# Side-chain changes in an antibody against a bacterial Fe(2+)-trafficking protein

The target is a bacterial Fe(2+)-trafficking protein. Its site combines helical surface with neighboring loops, and the binder is an antibody Fv.

Target sequence: MSFTCKRCGQNEGQFEKTPYPGPYGSTILENTCQSCWNEWFDASLIMLNEYRMNLLDPRHAELYDRQMLAFLGLSESEEDDPNLILKPPENPPH

Starting design: VH: QVQLVQSGAEVKKPGASVKVSCKASGYTFTDADINWMRQAPGQGLEWMGWIDPDSGETTYADKFQGRVTFTLDTSISTAYMELSRLRSDDTAVYYCARDSGKLLLDLQVFFIWGQGTLVTVSS VL: DVVMTQSPLSLPVTLGQPASISCRSSQSLENELYPKLLHWYLQKPGQSPQLLIYLAFVHGSGVPDRFSGSGSGTDFTLKISRVEAEDVGVYYCMQDVTEPYTFGQGTKLEIK

The predicted pose of the binder on its target:
């Protein structure tokens, strides 16, 4: 069973332990490389700060997860989701 | 709305024990760890450890290992910190705080703090 | 243990003027998952601490825009663009890289 990152397509850099414990933990472990996760994390901090998201609010927490899945190429069909702040990747990350 | 309310001030003799309560409201108690800190008079903050209300798992800072115990009563959304064999240098305000919970990947970001409980240890 | 060193420890500031607080750690505040494991708290007189900035630059809930955080590695800064009377208190940085989680000594901000 080979690893392929859903965001960048590379076969290297798979995590040994999920970087995001919880309901999406295994999905991220199986489909996201460390470099793409780091890019998401950096983008997510900007998003949290720019939109003053309160992660104690369940609706903001749900929005955070939706942005994460879309950013990492793990959402099923959010081509024009009007609630997306961070767009799915168009090109391989650098 | 999210709130941690602690028990009242305590005065103890050296060698005794103290048990401080921390009642959570406004969120699902098992969604976030409860961390404990203390602050001696006129001094800075010191982390004592945490308890996971979902699993019951605990971590204690080495300095307190063997003297501190964290417990829970999930039926009333309450965490407890018990410190034994008290010394005069245990005089401090003790705080509970809620971290980011499962959402922010076990980060120790203390979003909500209790009001503090003064424990005075004097002979 | 990771040692957190704040400077200055005492910070008298004229109302409306900027303020800057430095926090330096004895090791890099990053791990494989997170790059900036540094949080700032404000303890106003007679109150419990409150979250100000987390992950070096992200504002806590309700924190005014005049507060900003920056830094990486071992060197972090909290800035207040225009100090107001309500900013009086003790500012603490805290590292979140490894147990025991440790705080700086505190910076007491006062209006002079």
């Amino acid at each position: 069973m080979s690893f392929t990152c859903k965001r960048c397509g590379q076969n290297e850099g798979q995590f040994e332990k999920t970087p995001y414990p919880g309901p999406y933990g295994s999905t991220i472990l199986e489909n996201t490389c460390q470099s793409c996760w780091n890019e998401w994390f950096d983008a997510s901090l900007i998003m949290l700060n720019e939109y003053r998201m309160n992660l104690l609010d369940p609706r903001h927490a749900e929005l955070y997860d939706r942005q994460m899945l879309a950013f990492l190429g793990l959402s099923e069909s959010e081509e024009d989701d009007p609630n997306l702040i961070l767009k799915p990747p168009e090109n391989p990350p650098h | 709305q999210v709130q941690l309310v602690q028990s009242g001030a305590e005065v103890k003799k050296p060698g005794a024990s103290v048990k401080v309560s921390c009642k959570a409201s406004g969120y699902t108690f098992t969604d976030a760890d409860i961390n404990w800190m203390r602050q001696a008079p006129g001094q800075g903050l010191e982390w004592m450890g945490w308890i996971d209300p979902d699993s019951g798992e605990t971590t204690y800072a080495d300095k307190f290992q063997g003297r501190v115990t964290f417990t829970l009563d999930t039926s009333i959304s309450t965490a407890y910190m018990e410190l034994s064999r008290l010394r005069s240098d245990d005089t401090a305000v003790y705080y509970c705080a809620r971290d980011s919970g499962k959402l922010l990947l076990d980060l120790q970001v203390f979003f909500i703090w209790g009001q503090g409980t003064l424990v005075t240890v004097s002979s | 243990d990771v040692v957190m060193t704040q400077s200055p420890l005492s910070l008298p500031v004229t109302l409306g003027q900027p303020a800057s607080i430095s926090c330096r750690s004895s090791q890099s505040l990053e791990n494989e998952l997170y790059p900036k494991l540094l949080h700032w708290y404000l303890q106003k007189p007679g109150q419990s601490p409150q979250l100000l900035i987390y992950l070096a630059f992200v504002h806590g809930s309700g924190v005014p825009d005049r507060f900003s955080g920056s830094g990486s590695g071992t060197d972090f800064t909290l800035k207040i663009s225009r100090v107001e009377a309500e900013d009086v208190g003790v500012y603490y940085c805290m590292q979140d890289v490894t147990e025991p989680y440790t705080f700086g000594q505190g910076t007491k901000l006062e209006i002079k």

All structures and binding effects described here are computed predictions, and none is measured. Residues are numbered sequentially along each chain, not by an antibody scheme. Each variant is built on and compared with the running best, initially the starting design.

## Hydrophobic contacts of CDR-L1, CDR-L2 and CDR-H3

What does light-chain L33M do in CDR-L1?

Result: Predicted binding is about the same, and Leu33 stays. Leucine rests against target Phe15 and Pro19, whereas methionine reaches only Pro19. The Phe15 contact alone seems to contribute little.

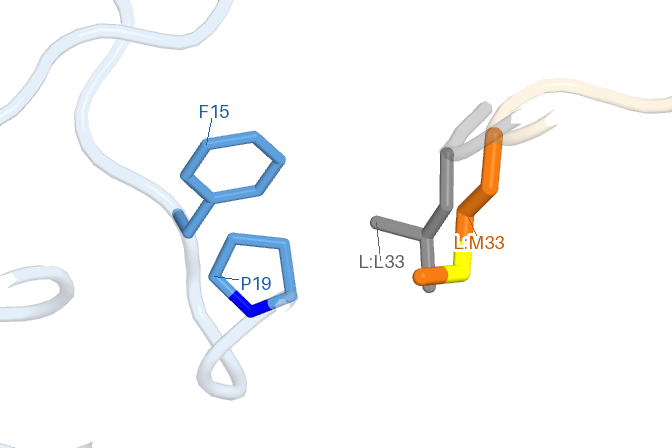
Light-chain L33M is shown with target Phe15 and Pro19, the old side chain in gray, the new in orange and the target residues in blue. These views use one predicted model apiece and draw its polar contacts as dashes; the discussion ignores those that don't recur across predictions.

How does light-chain V58L, in CDR-L2, compare?

Result: This variant is a far poorer predicted binder and is set aside. Light-chain Val58 sits against target Leu45 and Asn49, but with leucine the complex cannot be placed reliably. The space beside this helix may be too tight for a longer side chain.

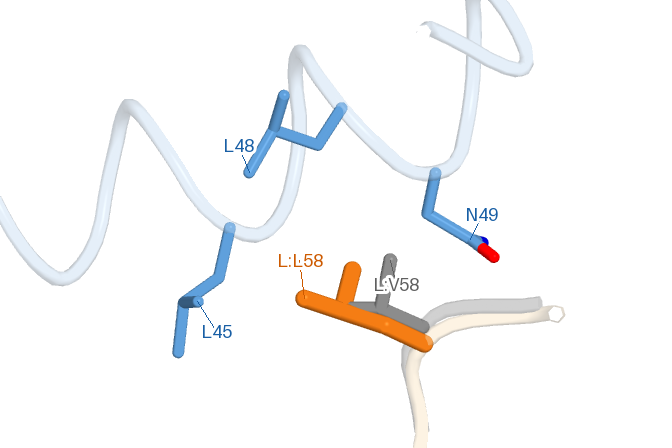
Light-chain V58L appears beside target Leu45, Leu48 and Asn49.

What follows from heavy-chain F111V in CDR-H3?

Result: The variant is level by the score, so Phe111 remains. Both side chains contact target Leu56. Elsewhere, heavy-chain Leu103 trades its backbone hydrogen bond to target Tyr20 for contact with target Tyr64, while light-chain Leu33 and Val58 lose touch with target Phe15 and Leu45, respectively. A smaller hydrophobic group apparently suffices despite these shifts.

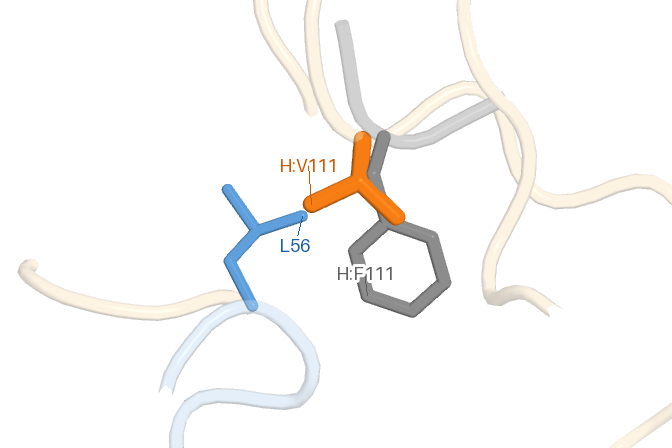
Heavy-chain F111V is drawn with target Leu56.

## Against the target's loops

How does light-chain L33F fare?

Result: It is predicted to improve binding and becomes the running best. Phenylalanine keeps leucine's contacts with target Phe15 and Pro19, extends across target Lys17 and Thr18, and adds a backbone hydrogen bond to target Trp37. The gain could come from the wider packing, the backbone bond or both.

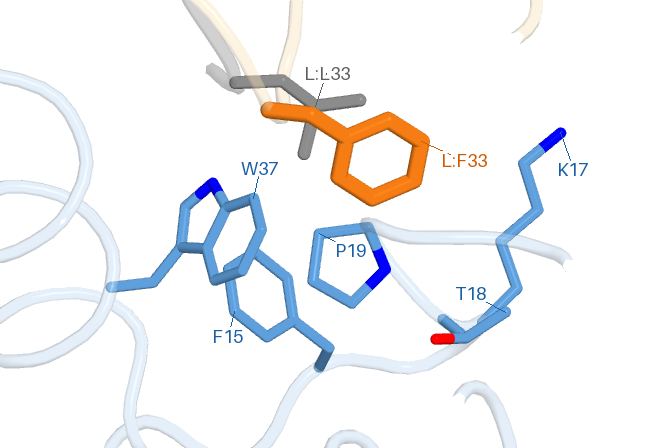
Light-chain L33F is shown among target Phe15, Lys17, Thr18, Pro19 and Trp37.

What is the effect of heavy-chain F111G?

Result: The predicted loss is large, and the change is dropped. In the running best, heavy-chain Phe111 covers target Leu55 and Leu56, while glycine only grazes Leu56. Removing the side chain probably exposes this nonpolar patch and may also loosen CDR-H3.

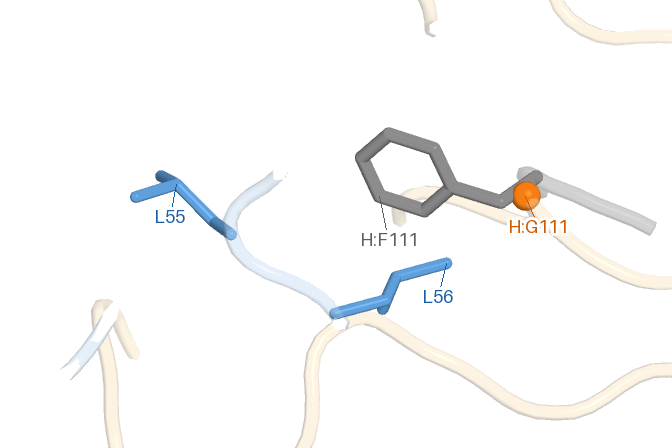
Heavy-chain F111G appears with target Leu55 and Leu56.

What happens with heavy-chain L105I, also in CDR-H3?

Result: The variant is predicted to bind far worse, so Leu105 stays. Either isomer touches target Pro21. However, heavy-chain Leu104 loses contact with target Tyr64, and light-chain Tyr34 loses its hydrogen bond to the backbone of target Pro19. Isoleucine branches closer to the main chain, which may displace neighbors in both antibody chains.

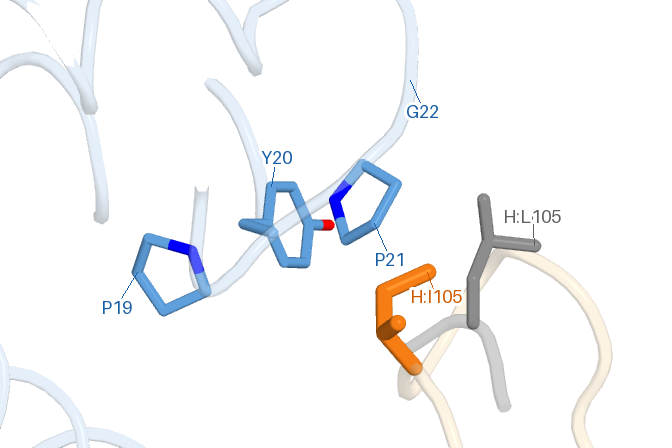
Heavy-chain L105I is drawn beside target Pro19, Tyr20, Pro21 and Gly22.

## The helical face

How does light-chain F57M, in CDR-L2, affect the design?

Result: This variant is superior by the score and takes over as the running best. Phenylalanine lies against target Leu45, Ile46 and Asn49. Methionine keeps only the Leu45 packing, along with the existing backbone hydrogen bond to Asn49. A flexible chain may fit the helix more easily than a rigid ring, though the contacts alone do not explain the gain.

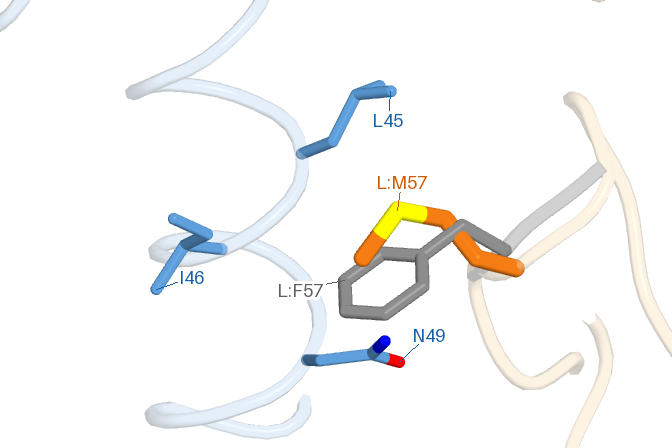
Light-chain F57M is shown with target Leu45, Ile46 and Asn49.

What does light-chain P35S do in CDR-L1?

Result: It gives a predicted gain and is carried forward, making the running best light-chain L33F + P35S + F57M. Proline leans on target Phe41, whereas serine only brushes Phe41 and neighboring Asp42. Direct contact does not account for the outcome, but releasing proline's backbone constraint may let the loop settle more favorably.

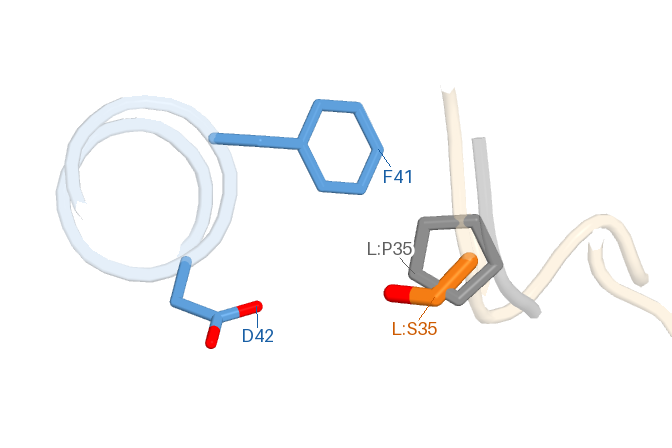
Light-chain P35S appears beside target Phe41 and Asp42.

## Around target Pro19 and Pro21

How does heavy-chain D106Y, in CDR-H3, compare?

Result: Predicted binding is essentially unchanged, and Asp106 is retained. Aspartate and tyrosine both meet target Pro21. The ring finds no new partner, suggesting that neither charge nor bulk is decisive here.

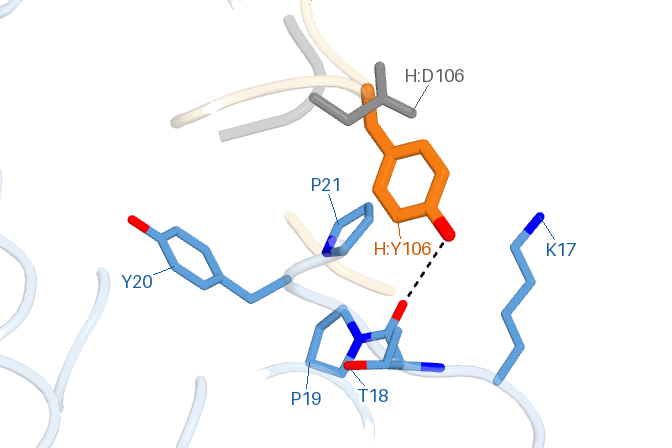
Heavy-chain D106Y is drawn with the target loop from Lys17 to Pro21.

What follows from light-chain F33I?

Result: The variant is a comparable predicted binder, and Phe33 stays. Isoleucine gives up target Phe15, Lys17 and Thr18 but keeps the Pro19 contact and the backbone hydrogen bond to target Trp37. Light-chain Ser35 gains a hydrogen bond to target Asp42, while light-chain Tyr34 loses its bond to the target Pro19 backbone and heavy-chain Ile112 leaves target Leu56. The Trp37 bond may therefore matter more than the ring's reach, although the other shifts blur the comparison.

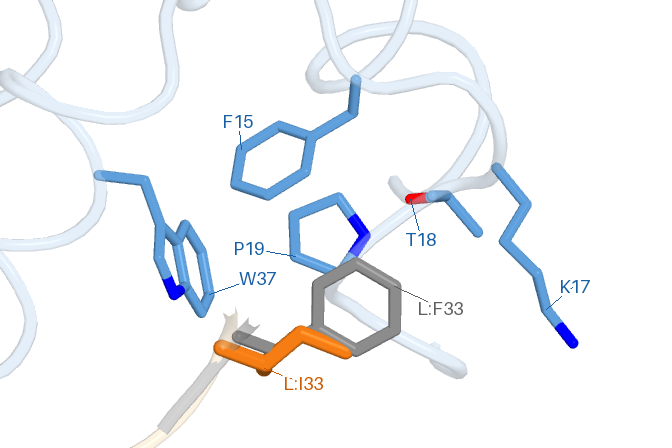
Light-chain F33I is shown among target Phe15, Lys17, Thr18, Pro19 and Trp37.

How does light-chain F33Y fare?

Result: It is about even by the score and is not adopted. Tyrosine preserves the packing with target Phe15, Lys17 and Pro19 and the backbone bond to target Trp37. It loses target Thr18 but forms a hydrogen bond to the Lys17 backbone. That bond may only repay the cost of taking the hydroxyl out of water.

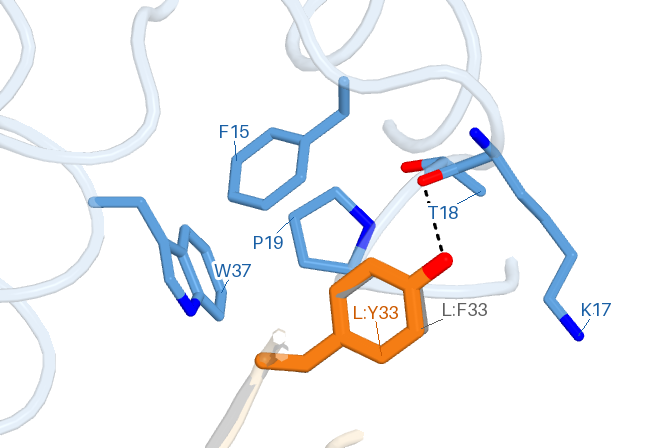
Light-chain F33Y appears with target Phe15, Lys17, Thr18, Pro19 and Trp37.

What is the effect of heavy-chain L103V in CDR-H3?

Result: There is no clear predicted gain or loss, so Leu103 remains. In the running best it only skims target Tyr20, and valine makes similarly faint contact with target Tyr20, Gly22 and Pro23. Heavy-chain Leu105 and Ile112 lose their contacts with target Tyr20 and Leu56, respectively, apparently at little cost.

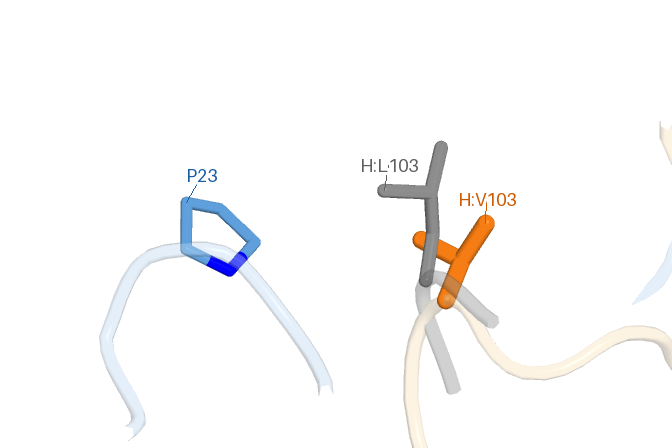
Heavy-chain L103V is drawn near target Pro23.

## The target's leucine-rich surface

What happens with heavy-chain F111M?

Result: The variant is predicted to bind about as well, and Phe111 is kept. Methionine takes over the contact with target Leu56. Together with the valine and glycine variants, this suggests that the position needs a hydrophobic side chain, though not necessarily an aromatic one.

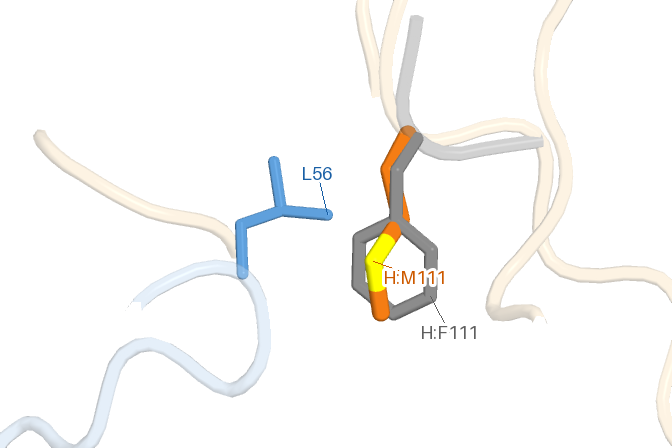
Heavy-chain F111M is shown beside target Leu56.

How does light-chain V58Y compare?

Result: It is far inferior by the score, and Val58 stays. Valine now nestles against target Leu45 and Leu48, while the tyrosine variant yields no trustworthy binding arrangement. As with leucine, crowding against the helix is a plausible cause, but there are no reliable contacts to confirm it.

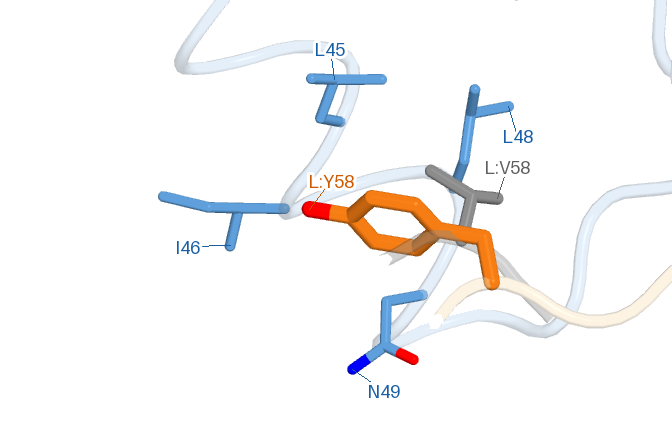
Light-chain V58Y appears with target Leu45, Ile46, Leu48 and Asn49.

## The rim of the interface

What does heavy-chain K102S do in CDR-H3?

Result: Predicted binding hardly moves, and the running best stands. Lysine lies at the fringe of target Pro21 and Gly22, and serine only just reaches Pro21. The long, charged side chain seems to add little.

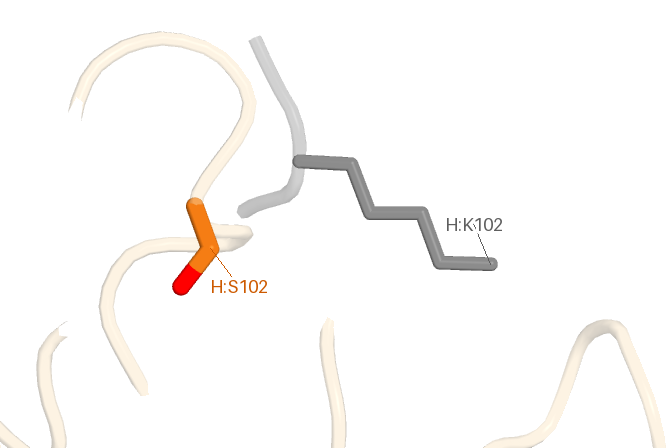
Heavy-chain K102S is shown with no target residue close enough to draw.

What follows from light-chain S61H in CDR-L2?

Result: The two designs are similar by the score, so Ser61 remains. Histidine turns serine's glancing approach to target Asn54 into fuller packing. Covering a polar residue at the edge probably brings little hydrophobic benefit.

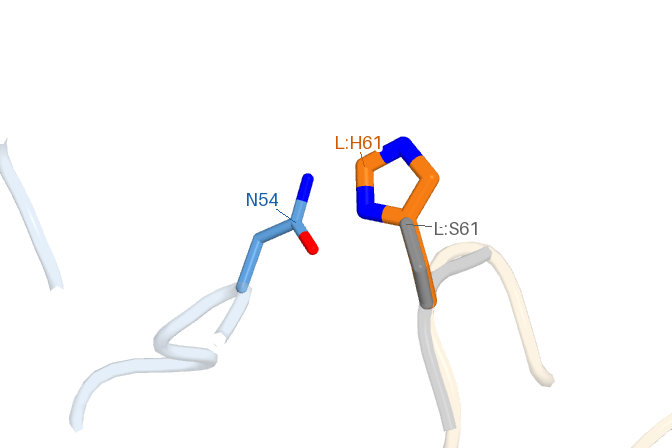
Light-chain S61H is drawn with target Asn54.

How does light-chain E32D, in CDR-L1, fare?

Result: It is predicted neither to improve nor to impair binding appreciably, and Glu32 stays. Glutamate scarcely meets target Phe15, while aspartate makes a backbone hydrogen bond to target Gln34. The charge is conserved, and the new bond may simply replace one with water.

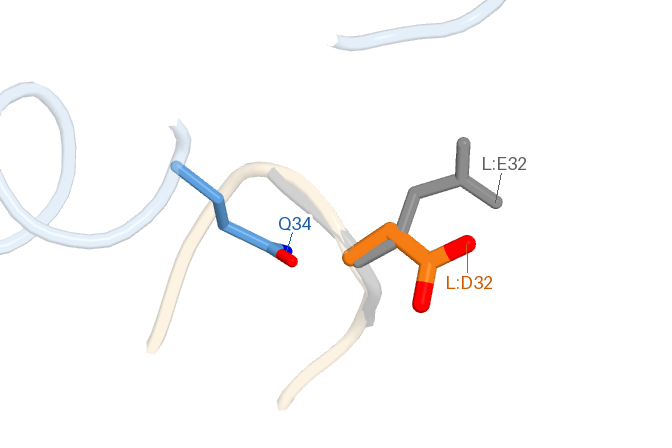
Light-chain E32D appears beside target Gln34.

## The whole interface

The best design overall carries light-chain L33F + P35S + F57M. It is a far better predicted binder than the starting design, and its interface is modelled with confidence.

Final design: VH: QVQLVQSGAEVKKPGASVKVSCKASGYTFTDADINWMRQAPGQGLEWMGWIDPDSGETTYADKFQGRVTFTLDTSISTAYMELSRLRSDDTAVYYCARDSGKLLLDLQVFFIWGQGTLVTVSS VL: DVVMTQSPLSLPVTLGQPASISCRSSQSLENEFYSKLLHWYLQKPGQSPQLLIYLAMVHGSGVPDRFSGSGSGTDFTLKISRVEAEDVGVYYCMQDVTEPYTFGQGTKLEIK

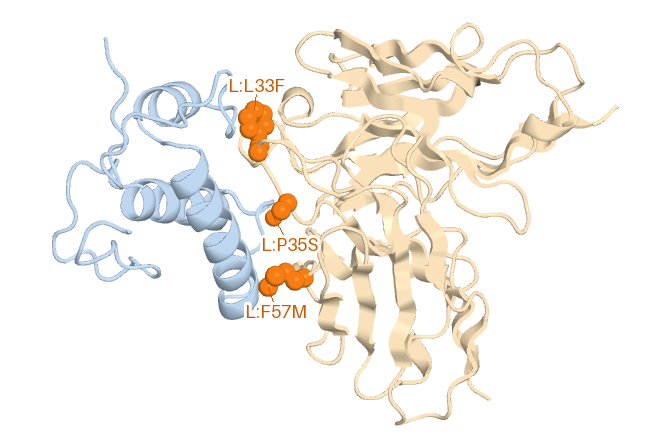
The whole final complex is shown with the target in pale blue, the binder in pale orange and the side chains that differ from the start as orange spheres.

Along the target helix, the predictions favor compact valine at light-chain 58, against target Leu45 and Leu48, and methionine over phenylalanine at light-chain 57. Light-chain Leu55 covers target Phe41 and Leu45, light-chain His59 hydrogen-bonds to target Asn49, and light-chain Asp65 forms a salt bridge with target Arg52, though no variant tests these positions.

In CDR-L1, they favor serine over proline at light-chain 35, and a residue at light-chain 33 that combines packing on target Pro19 with a backbone bond to target Trp37. Phenylalanine does this, and tyrosine and isoleucine serve about as well. In CDR-H3, they favor leucine at heavy-chain 105, which ends up against target Tyr20, Trp37 and Phe41, and a hydrophobic side chain at heavy-chain 111 over target Leu56.

The predictions disfavor larger side chains at light-chain 58, isoleucine at heavy-chain 105 and glycine at heavy-chain 111, and they give little reward for extra contacts at the rim.